# An antibody Fv against a DUF1805 domain protein from Moritella

An arginine near the end of the chain marked one edge of the site on this target, a DUF1805 domain-containing protein from Moritella. From its helix, the site ran across a stretch of polar loop to a leucine on another helix. A predictive model supplied every structure and outcome described here; nothing was measured.

Target sequence: MKAKMIRYELEKPLLIIKEKQGMLACAYINVETCNKTNEACAIVSGVSSYEDMMSAKIIAVSNKALNLGVNVGDTGMSAINRFK

Starting antibody: VH: EVQLVESGGGLVQPGGSLRLSCAASGFDFSVYQMHWVRQAPGKGLEWVGLIVSLQGFIIYDPKFQDRATISADNSKNTAYLQMNSLRAEDTAVYYCARLVDGAFDYWGQGTLVTVSS VL: DIQMTQSPSSLSASVGDRVTITCRASRDIKGFLNWYQQKPGKAPKVLIYYADTLAEGVPSRFSGSGSGTDYTLTISSLQPEDFATYYCLQGYDYPLTFGQGTKVEIK

A model of the two together, with the target as the first chain:
Amino acid sequence: MKAKMIRYELEKPLLIIKEKQGMLACAYINVETCNKTNEACAIVSGVSSYEDMMSAKIIAVSNKALNLGVNVGDTGMSAINRFK
Amino acid sequence: EVQLVESGGGLVQPGGSLRLSCAASGFDFSVYQMHWVRQAPGKGLEWVGLIVSLQGFIIYDPKFQDRATISADNSKNTAYLQMNSLRAEDTAVYYCARLVDGAFDYWGQGTLVTVSS
Amino acid sequence: DIQMTQSPSSLSASVGDRVTITCRASRDIKGFLNWYQQKPGKAPKVLIYYADTLAEGVPSRFSGSGSGTDYTLTISSLQPEDFATYYCLQGYDYPLTFGQGTKVEIK
């Protein structure tokens, strides 16, 4: 399946790249919630475009994302590769 | 500057125990995957396990799960590997390494454990 | 566990030669394959990650390729400082597993 990309205009854009096994999301998304729902989430901040998200460093990961091999400090592109 | 320094190696008798330390500096190690890798003299690299201490995430190679314990002390920015019931086959240089983007980007210098009578 | 079969176990080559080392995984590792160089008495150093991405500071004579189960490290023109043992590592699934290593001897 192709990735689903979400952009919703708020004061900063709400950005999500959803892949088969998890999602790369902007800081509007909370990893505590992802853990409660058993979602694989990797969070980046300071991003205004999908290109920004791919190059940004991950600042937080849910437990399921960690179990898939996605870590704090990884690039967004690395997380996307894990989530495909 | 990222640095990793292992310590605690030495000579130990068969059946004994040893705790190795990996002191990290230049980064907040608690959020990173910190790994232990060992190498017997003249042999290849062997993965032992990992910790992400902030999340309490620990994985071992099943070969070591019965007698190895990986832990951390965040106040000292230090990870530990406790090995019990040591045998001659456990003689190796033990490295710690940080994993980023799926690769070990920094390694310590290693600490030698010798298991001998 | 994913088995990594590395070949050859050793080789001898002259300065300037093209050297190729291969790793085969027992199942698809989705490009999560790294290459490391280790010189005697030193810790390993990453050369290539994610199959084909050159690590910072690594000379461009090193390259990686492959997908699925089959991966290759190439040194396009061997230099005297490339005498070392090379290891592949799969980082796809736990436990992480290394190939058995390839010792490259010059001359």
């Amino acid at each position: 399946m192709k990735a689903k990309m979400i952009r919703y205009e708020l004061e900063k854009p709400l950005l999500i790249i959803k892949e088969k096994q998890g999602m790369l999301a902007c800081a509007y998304i909370n990893v505590e919630t992802c853990n409660k729902t058993n979602e694989a989430c990797a969070i980046v901040s300071g991003v205004s475009s999908y290109e920004d998200m791919m190059s940004a460093k991950i600042i937080a990961v849910s437990n399921k994302a960690l179990n898939l091999g996605v870590n704090v400090g990884d690039t967004g592109m690395s997380a996307i590769n894990r989530f495909k | 500057e990222v640095q990793l320094v292992e310590s605690g190696g030495g000579l130990v008798q068969p059946g004994g125990s040893l705790r190795l330390s990996c002191a990290a500096s230049g980064f907040d190690f608690s959020v990173y995957q910190m790994h232990w890798v060992r190498q017997a003299p003249g042999k290849g690299l062997e993965w032992v396990g990992l910790i992400v201490s902030l999340q309490g995430f620990i994985i071992y190679d099943p070969k070591f799960q019965d007698r190895a314990t990986i832990s951390a002390d965040n106040s000292k920015n230090t990870a530990y590997l406790q090995m019990n019931s040591l045998r001659a086959e456990d003689t190796a240089v033990y490295y710690c390494a940080r994993l980023v983007d799926g690769a070990f980007d920094y390694w310590g210098q290693g600490t030698l454990v010798t298991v001998s009578s | 566990d994913i088995q990594m079969t590395q070949s050859p176990s050793s080789l001898s080559a002259s300065v300037g030669d093209r050297v190729t080392i291969t790793c085969r995984a027992s199942r698809d590792i989705k490009g999560f394959l790294n290459w490391y160089q280790q010189k005697p008495g030193k810790a390993p150093k990453v050369l290539i990650y994610y199959a084909d991405t050159l690590a910072e500071g690594v000379p461009s004579r090193f390259s990686g390729s492959g997908s699925g189960t089959d991966y290759t490290l190439t040194i396009s023109s061997l230099q005297p400082e490339d005498f070392a043992t090379y290891y592949c590592l799969q980082g796809y699934d736990y436990p992480l597993t290394f190939g058995q290593g390839t010792k490259v001897e010059i001359k």

Heavy and light chain residues carry the prefixes H: and L:, while target residues have none. Numbering is sequential along each chain.

At the start, CDR-H2 lay against Leu66 and Asn67, with H:Gln55 hydrogen bonding to Asn63 and the Val61 backbone. CDR-H1 met Asn71 and Val72, and H:Asp101 of CDR-H3 sat against Asp74, Thr75 and Ser78. The light chain covered Asn81 and Arg82. Each design was made from the current lead, the best so far, and compared with it.

## CDR-H3 and the surface around Asp74

H:Gly102→Gln yielded a binder predicted to be equivalent to the current lead. The glycine had only grazed Arg82, whereas glutamine packed against it and hydrogen bonded to Arg82, Asp74 and the Gly69 backbone. These bonds may only have repaid the cost of stripping water from a flexible amide and fixing it in place. The glycine stayed.

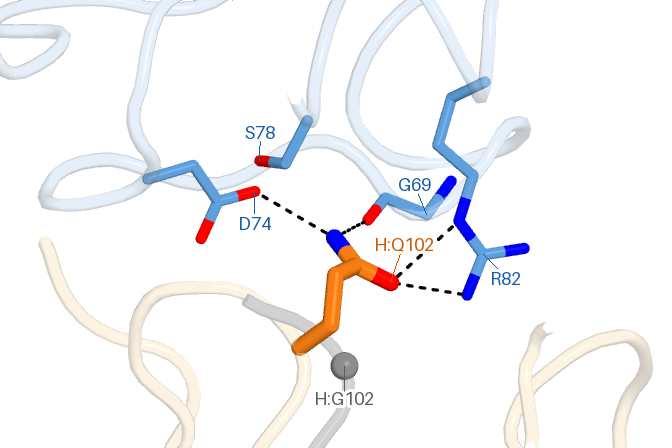
H:Gly102→Gln beside Gly69, Asp74, Ser78 and Arg82, with the old residue gray, the new one orange and the target's residues blue. Dashes in these pictures mark polar contacts in a single prediction; some don't hold up in repeat predictions, and the text doesn't count them.

The H:Asp101→Tyr variant was expected to bind far more weakly. The aspartate had hydrogen bonded to the Thr75 and Ser78 side chains and the Thr75 backbone, packing against both residues while its own backbone bonded to Asp74. With tyrosine, the complex could not be placed reliably. A long aromatic side chain probably cannot reproduce such close polar geometry.

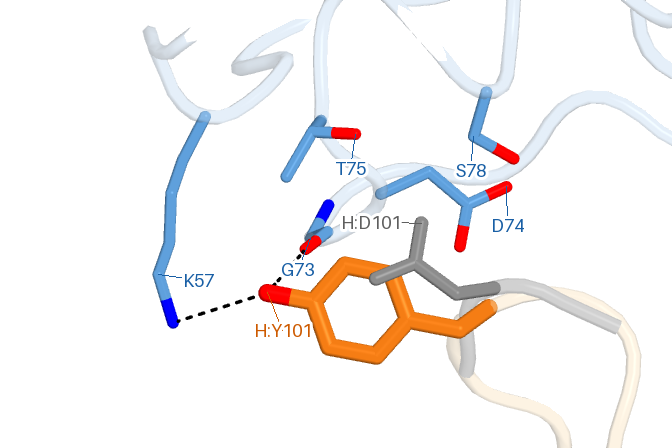
H:Asp101→Tyr with Asp74, Thr75, Ser78 and their neighbours.

H:Asp101→Ala was dropped as well, with binding predicted to be far worse and the pose again uncertain. Alanine is too small to crowd anything, and it removes the like charge next to Asp74. The loss therefore suggested that the carboxylate's hydrogen bonds were worth much more than any repulsion cost.

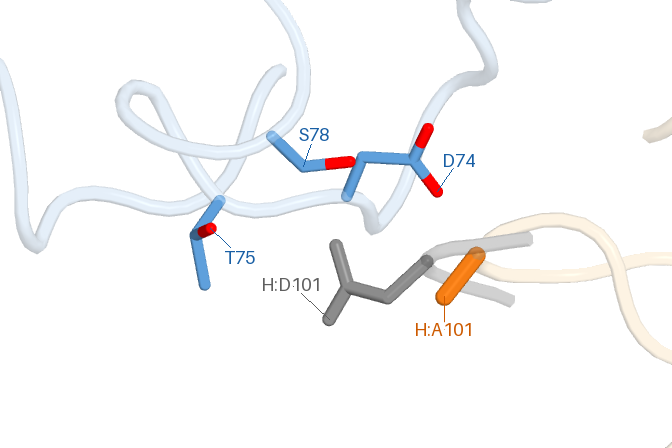
H:Asp101→Ala with Asp74, Thr75 and Ser78.

## The Leu66 helix and the Arg82 edge

With H:Phe57→Val, the modelled hold on the target loosened. The phenyl ring in CDR-H2 had rested on Leu66 and Asn67, and the variant gave no dependable pose. Valine is also hydrophobic, but probably too short to cover that face of the helix.

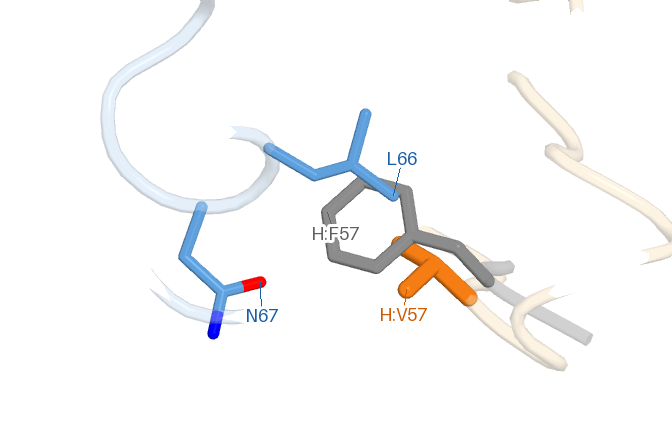
H:Phe57→Val against Leu66 and Asn67.

H:Val52→Ser + L:Tyr92→Phe gave a binder predicted to be looser. The valine had packed against Leu66, which the smaller, polar serine scarcely reached. In CDR-L3, the backbone hydrogen bond from position 92 to Arg82 gave way to a glancing contact. Losing a side-chain hydroxyl would not break that bond directly, so the loop may have shifted. Either change could have been responsible.

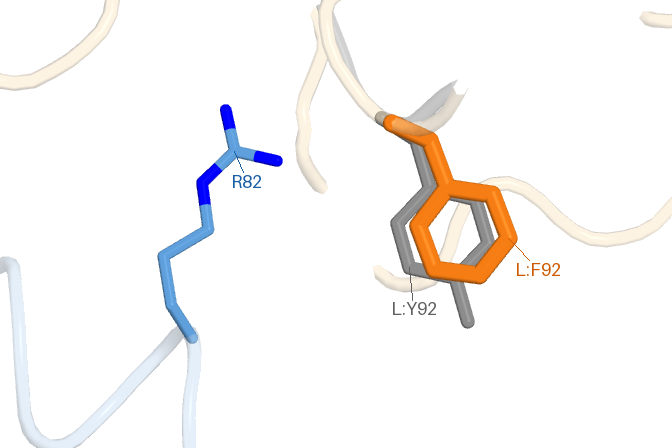
L:Tyr92→Phe beside Arg82.

One would expect H:Asp101→Asn + L:Phe32→Asp to bind far more weakly than the current lead. No trustworthy pose emerged. Asparagine keeps the aspartate's shape but loses its charge and swaps an acceptor oxygen for a donor group. In CDR-L1, the ring that had packed on Asn81 and Arg82 became a carboxylate. Any attraction to Arg82 did not rescue the pair, though the two effects could not be separated.

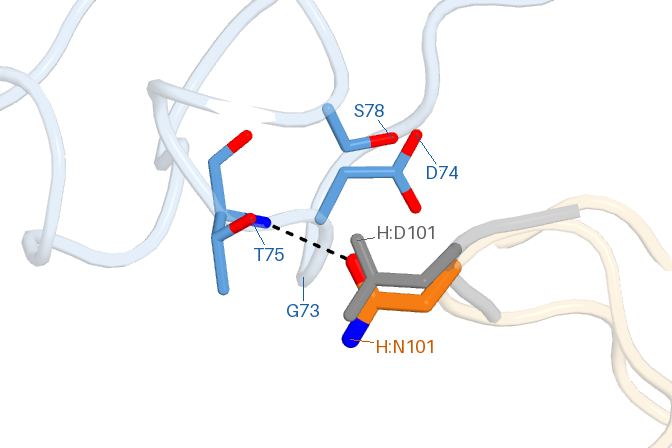
H:Asp101→Asn with Gly73, Asp74, Thr75 and Ser78.

## Beside Gly73 and Asn81

The H:Val100→Phe variant was discarded, its predicted binding far worse. Valine had only brushed Gly73 and Asp74, and with phenylalanine the binding mode became uncertain. The ring may have crowded the target loop or displaced the adjacent H:Asp101. A residue with little contact does not necessarily have room to grow.

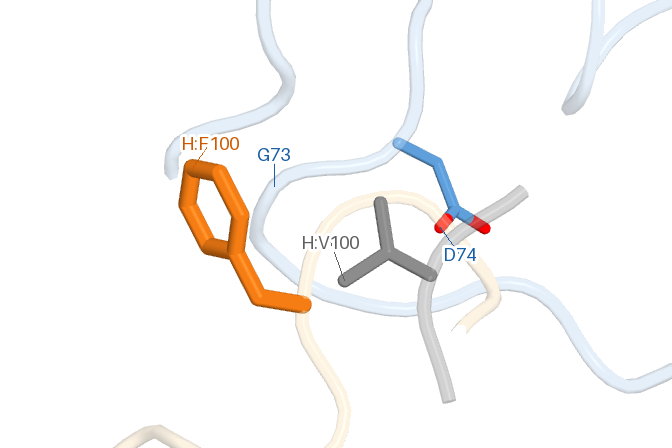
H:Val100→Phe beside Gly73 and Asp74.

With L:Phe32→Met, the computed grip held about steady. Methionine kept the packing on Arg82 but lost that on Asn81, while L:Tyr50 moved its contact from Asn81 to Ser78. A long, flexible nonpolar chain could apparently lie along the arginine about as well as a ring. With nothing gained, the phenylalanine remained.

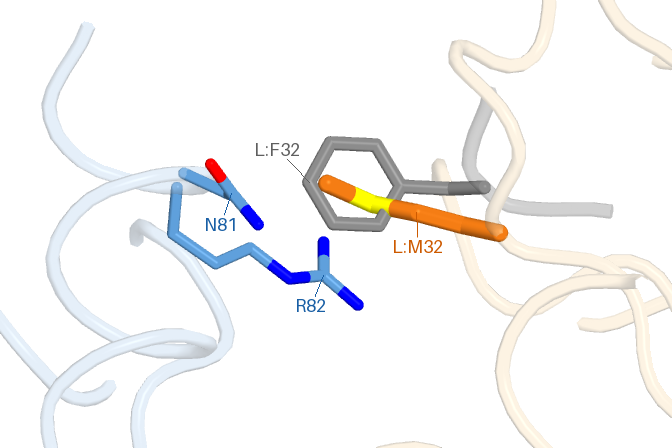
L:Phe32→Met against Asn81 and Arg82.

## CDR-H2 from Val61 to Asn67

H:Gln55→Leu + H:Phe57→Tyr produced a far looser binder in the prediction, with no reliable pose. Glutamine had bonded to the Val61 backbone and Asn63 as well as packing on Leu66, and a leucine side chain cannot form those bonds. Tyrosine added a hydroxyl to the ring lying over Leu66 and Asn67. The lost hydrogen bonds were a plausible cause, but neither change was tested alone.

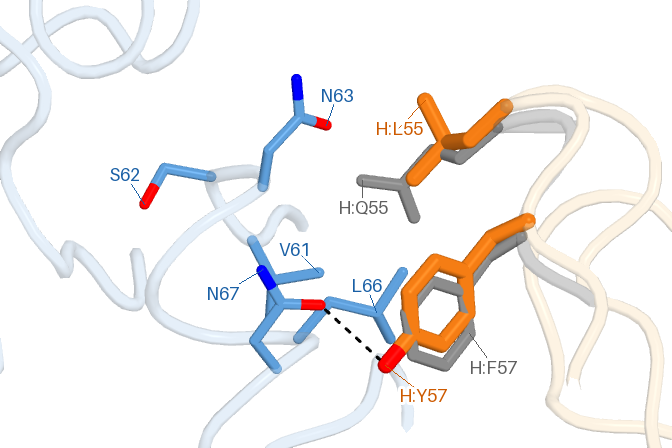
H:Gln55→Leu + H:Phe57→Tyr along Val61, Ser62, Asn63, Leu66 and Asn67.

H:Phe57→Asn was expected to bind much more weakly, and it too left the pose unresolved. An amide might in principle pair with Asn67, but it offers Leu66 little nonpolar surface. Faring worse than valine had, it suggested that both size and hydrophobicity mattered here.

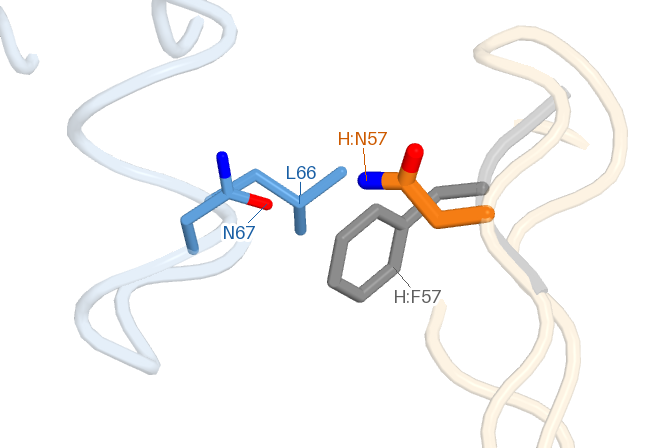
H:Phe57→Asn against Leu66 and Asn67.

## CDR-H1 and its neighbours, from Asn63 to Gly73

H:Tyr32→Ile was a keeper, predicted to bind better, and became the current lead. Tyrosine had only skimmed Val72 and Gly73, whereas isoleucine packed against Val72. A compact, branched hydrocarbon is a natural partner for valine, and the closer fit probably explained the gain.

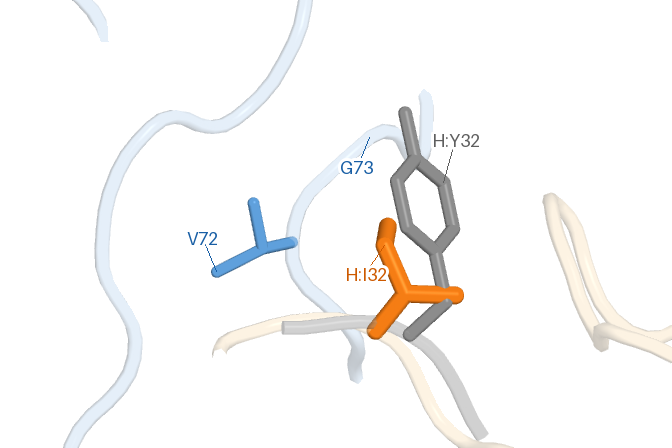
H:Tyr32→Ile beside Val72 and Gly73.

When H:Phe57→Leu + L:Tyr94→Ala were added to that lead, the predicted hold loosened. Leucine still packed on Leu66 but no longer on Asn67. Alanine gave up the tyrosine's light contacts with Leu66, Asn67 and Gly69. The L:Tyr92 backbone bond to Arg82, missing in the current lead, reappeared without offsetting the loss. Both changes thinned the cover over the same helix, so either may have contributed, and neither was kept.

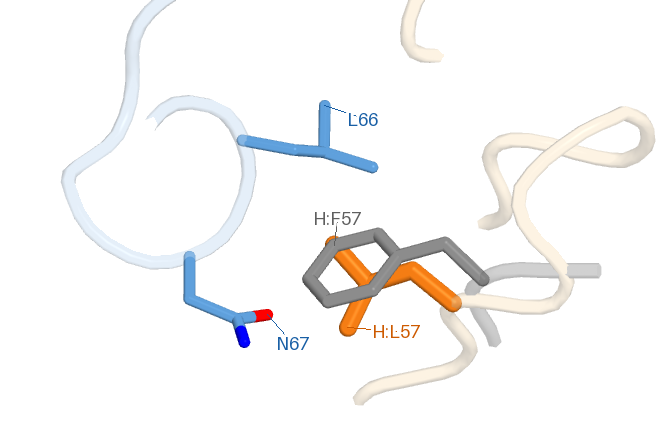
H:Phe57→Leu against Leu66 and Asn67.

H:Gln55→Arg yielded a binder predicted to be far tighter, and it took over as the current lead. Arginine kept the glutamine's hydrogen bonds to the Val61 backbone and Asn63, along with its packing on Leu66. Elsewhere, the H:Val31 backbone gained a bond to Asn71 as H:Gln33 lost one, and the L:Tyr92 backbone bonded to Arg82 again.

With the same partners at position 55, the contacts did not fully explain so large a gain. Arginine's longer reach and charged donor group may have made better bonds while its aliphatic stem lay on the leucine.

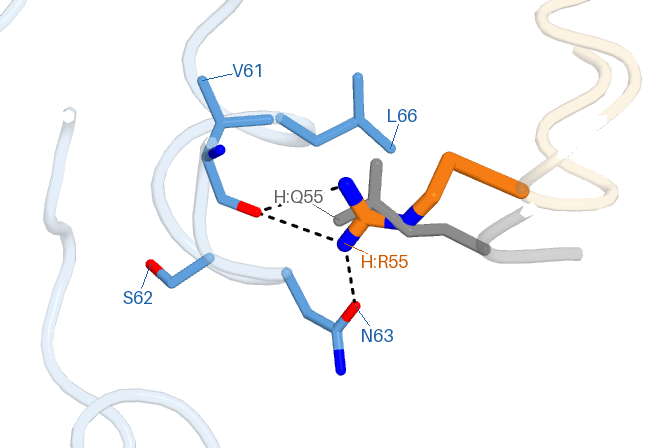
H:Gln55→Arg with Val61, Ser62, Asn63 and Leu66.

H:Ile32→Tyr + H:Ala103→Tyr was expected to bind more tightly still, and became the current lead. In the lead carrying H:Arg55, the isoleucine had only grazed Asn71, Val72 and Gly73, and the restored tyrosine did the same. Position 103 made no lasting target contact before or after. The contacts thus offered no explanation. The new tyrosine might have braced CDR-H3, but the gain could be assigned only to the pair.

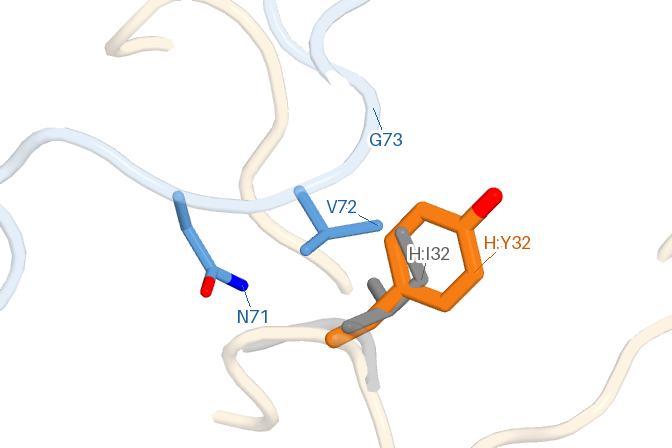
H:Ile32→Tyr beside Asn71, Val72 and Gly73.

## Backbone contacts at Asp74 and Arg82

The H:Asp101→Pro variant was set aside, with far worse predicted binding and no credible pose. Proline removes the carboxylate that had bonded to Thr75 and Ser78, and also the backbone NH that presumably bonded to Asp74. It may have bent the loop too. Like the earlier replacements, it pointed to a need for the aspartate's particular hydrogen bonds.

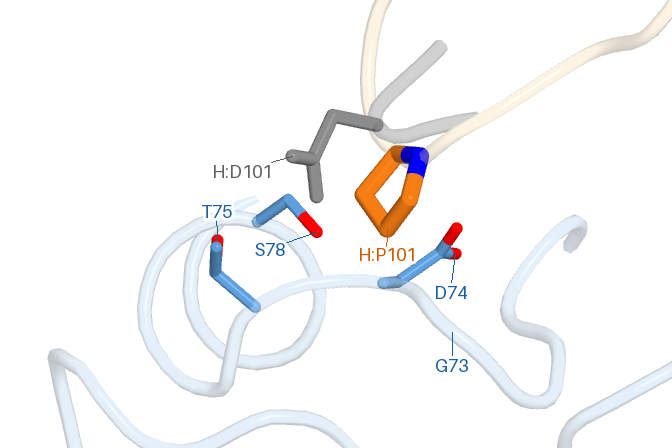
H:Asp101→Pro laid onto the earlier design's pose, with Gly73, Asp74, Thr75 and Ser78.

With L:Phe32→Leu + L:Tyr92→Ile, the modelled grip slackened. Leucine made only slight contact with Arg82, where the ring had packed on both it and Asn81. Isoleucine lost the backbone bond to Arg82. L:Tyr50 shifted from Asn81 to Ser78, and H:Gln33 gained a bond to the Gly69 backbone. Since methionine had kept its packing and been tolerated, the weaker engagement of Arg82 was a likely cause, although neither change was isolated. The lead was unchanged.

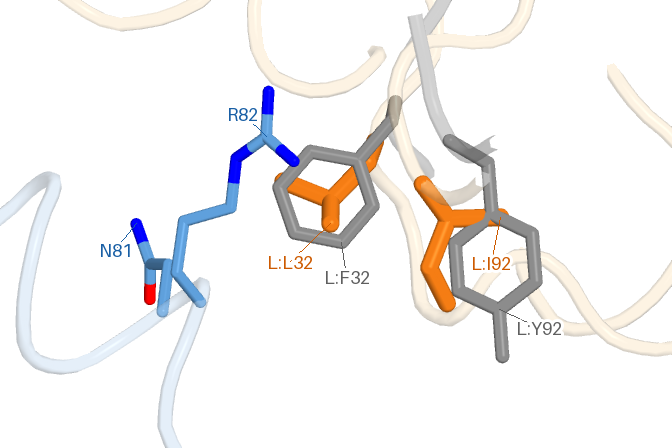
L:Phe32→Leu + L:Tyr92→Ile beside Asn81 and Arg82.

H:Tyr32→Asn + L:Gly91→Tyr gave a binder predicted to be far looser, whose position could not be settled, and it was not kept. The tyrosine in CDR-H1 had made only faint contact with Asn71, Val72 and Gly73, while the glycine's backbone had hydrogen bonded to Arg82. A bulky ring at that glycine may have distorted CDR-L3 or blocked the arginine, but a contribution from the asparagine could not be excluded.

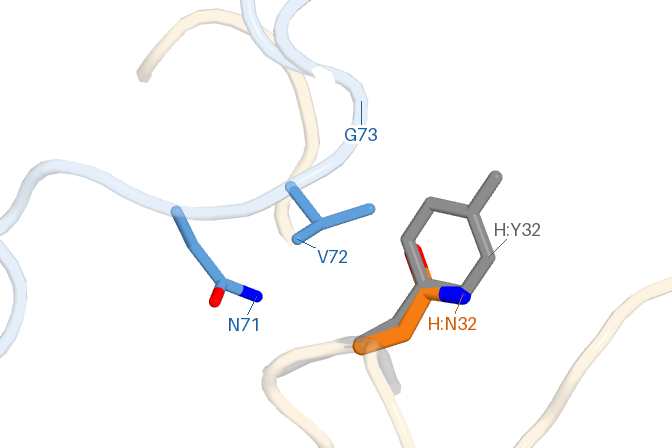
H:Tyr32→Asn laid onto the earlier design's pose, with Asn71, Val72 and Gly73.

## The complex as a whole

The best design carried H:Gln55→Arg + H:Ala103→Tyr, with H:Tyr32 back as it began. It had a confidently modelled interface and was predicted to bind far better than the starting antibody.

Final antibody: VH: EVQLVESGGGLVQPGGSLRLSCAASGFDFSVYQMHWVRQAPGKGLEWVGLIVSLRGFIIYDPKFQDRATISADNSKNTAYLQMNSLRAEDTAVYYCARLVDGYFDYWGQGTLVTVSS VL: DIQMTQSPSSLSASVGDRVTITCRASRDIKGFLNWYQQKPGKAPKVLIYYADTLAEGVPSRFSGSGSGTDYTLTISSLQPEDFATYYCLQGYDYPLTFGQGTKVEIK

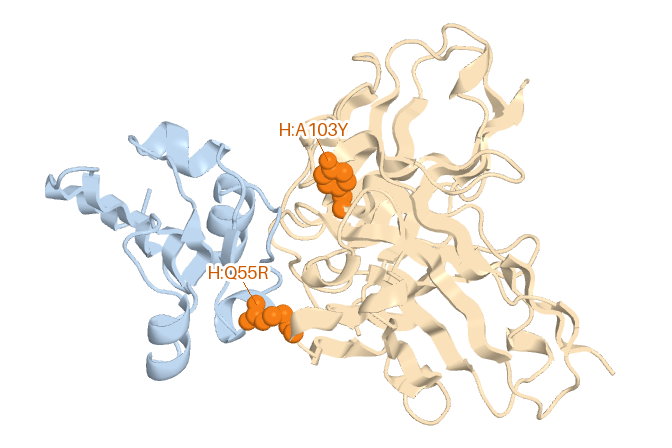
The final complex, with the target pale blue, the binder pale orange and the side chains that differ from the start as orange spheres.

## What this target wants from a binder

The predictions favored aspartate at H:101, hydrogen bonding to Thr75 and Ser78 despite the nearby Asp74. Around Leu66 they favored a long hydrogen-bond donor at H:55, with arginine well ahead of glutamine, and phenylalanine at H:57 to span Leu66 and Asn67. At Arg82 they favored phenylalanine or methionine at L:32 for packing, with L:Gly91 and L:Tyr92 retained for their backbone bonds. H:Val31 and H:Gln33 completed the contact at Asn71 and Val72. Isoleucine at H:32 helped in the starting background, but the best design paired tyrosine there with H:Tyr103.

The predictions argued against replacing H:Asp101, putting a small or polar residue at H:57, or adding a ring at H:100. Paired changes also cast doubt on leucine at H:55 and bulk at L:91. Extra hydrogen bonds from H:102 brought no predicted benefit, so a new contact was not in itself a reason to keep a change.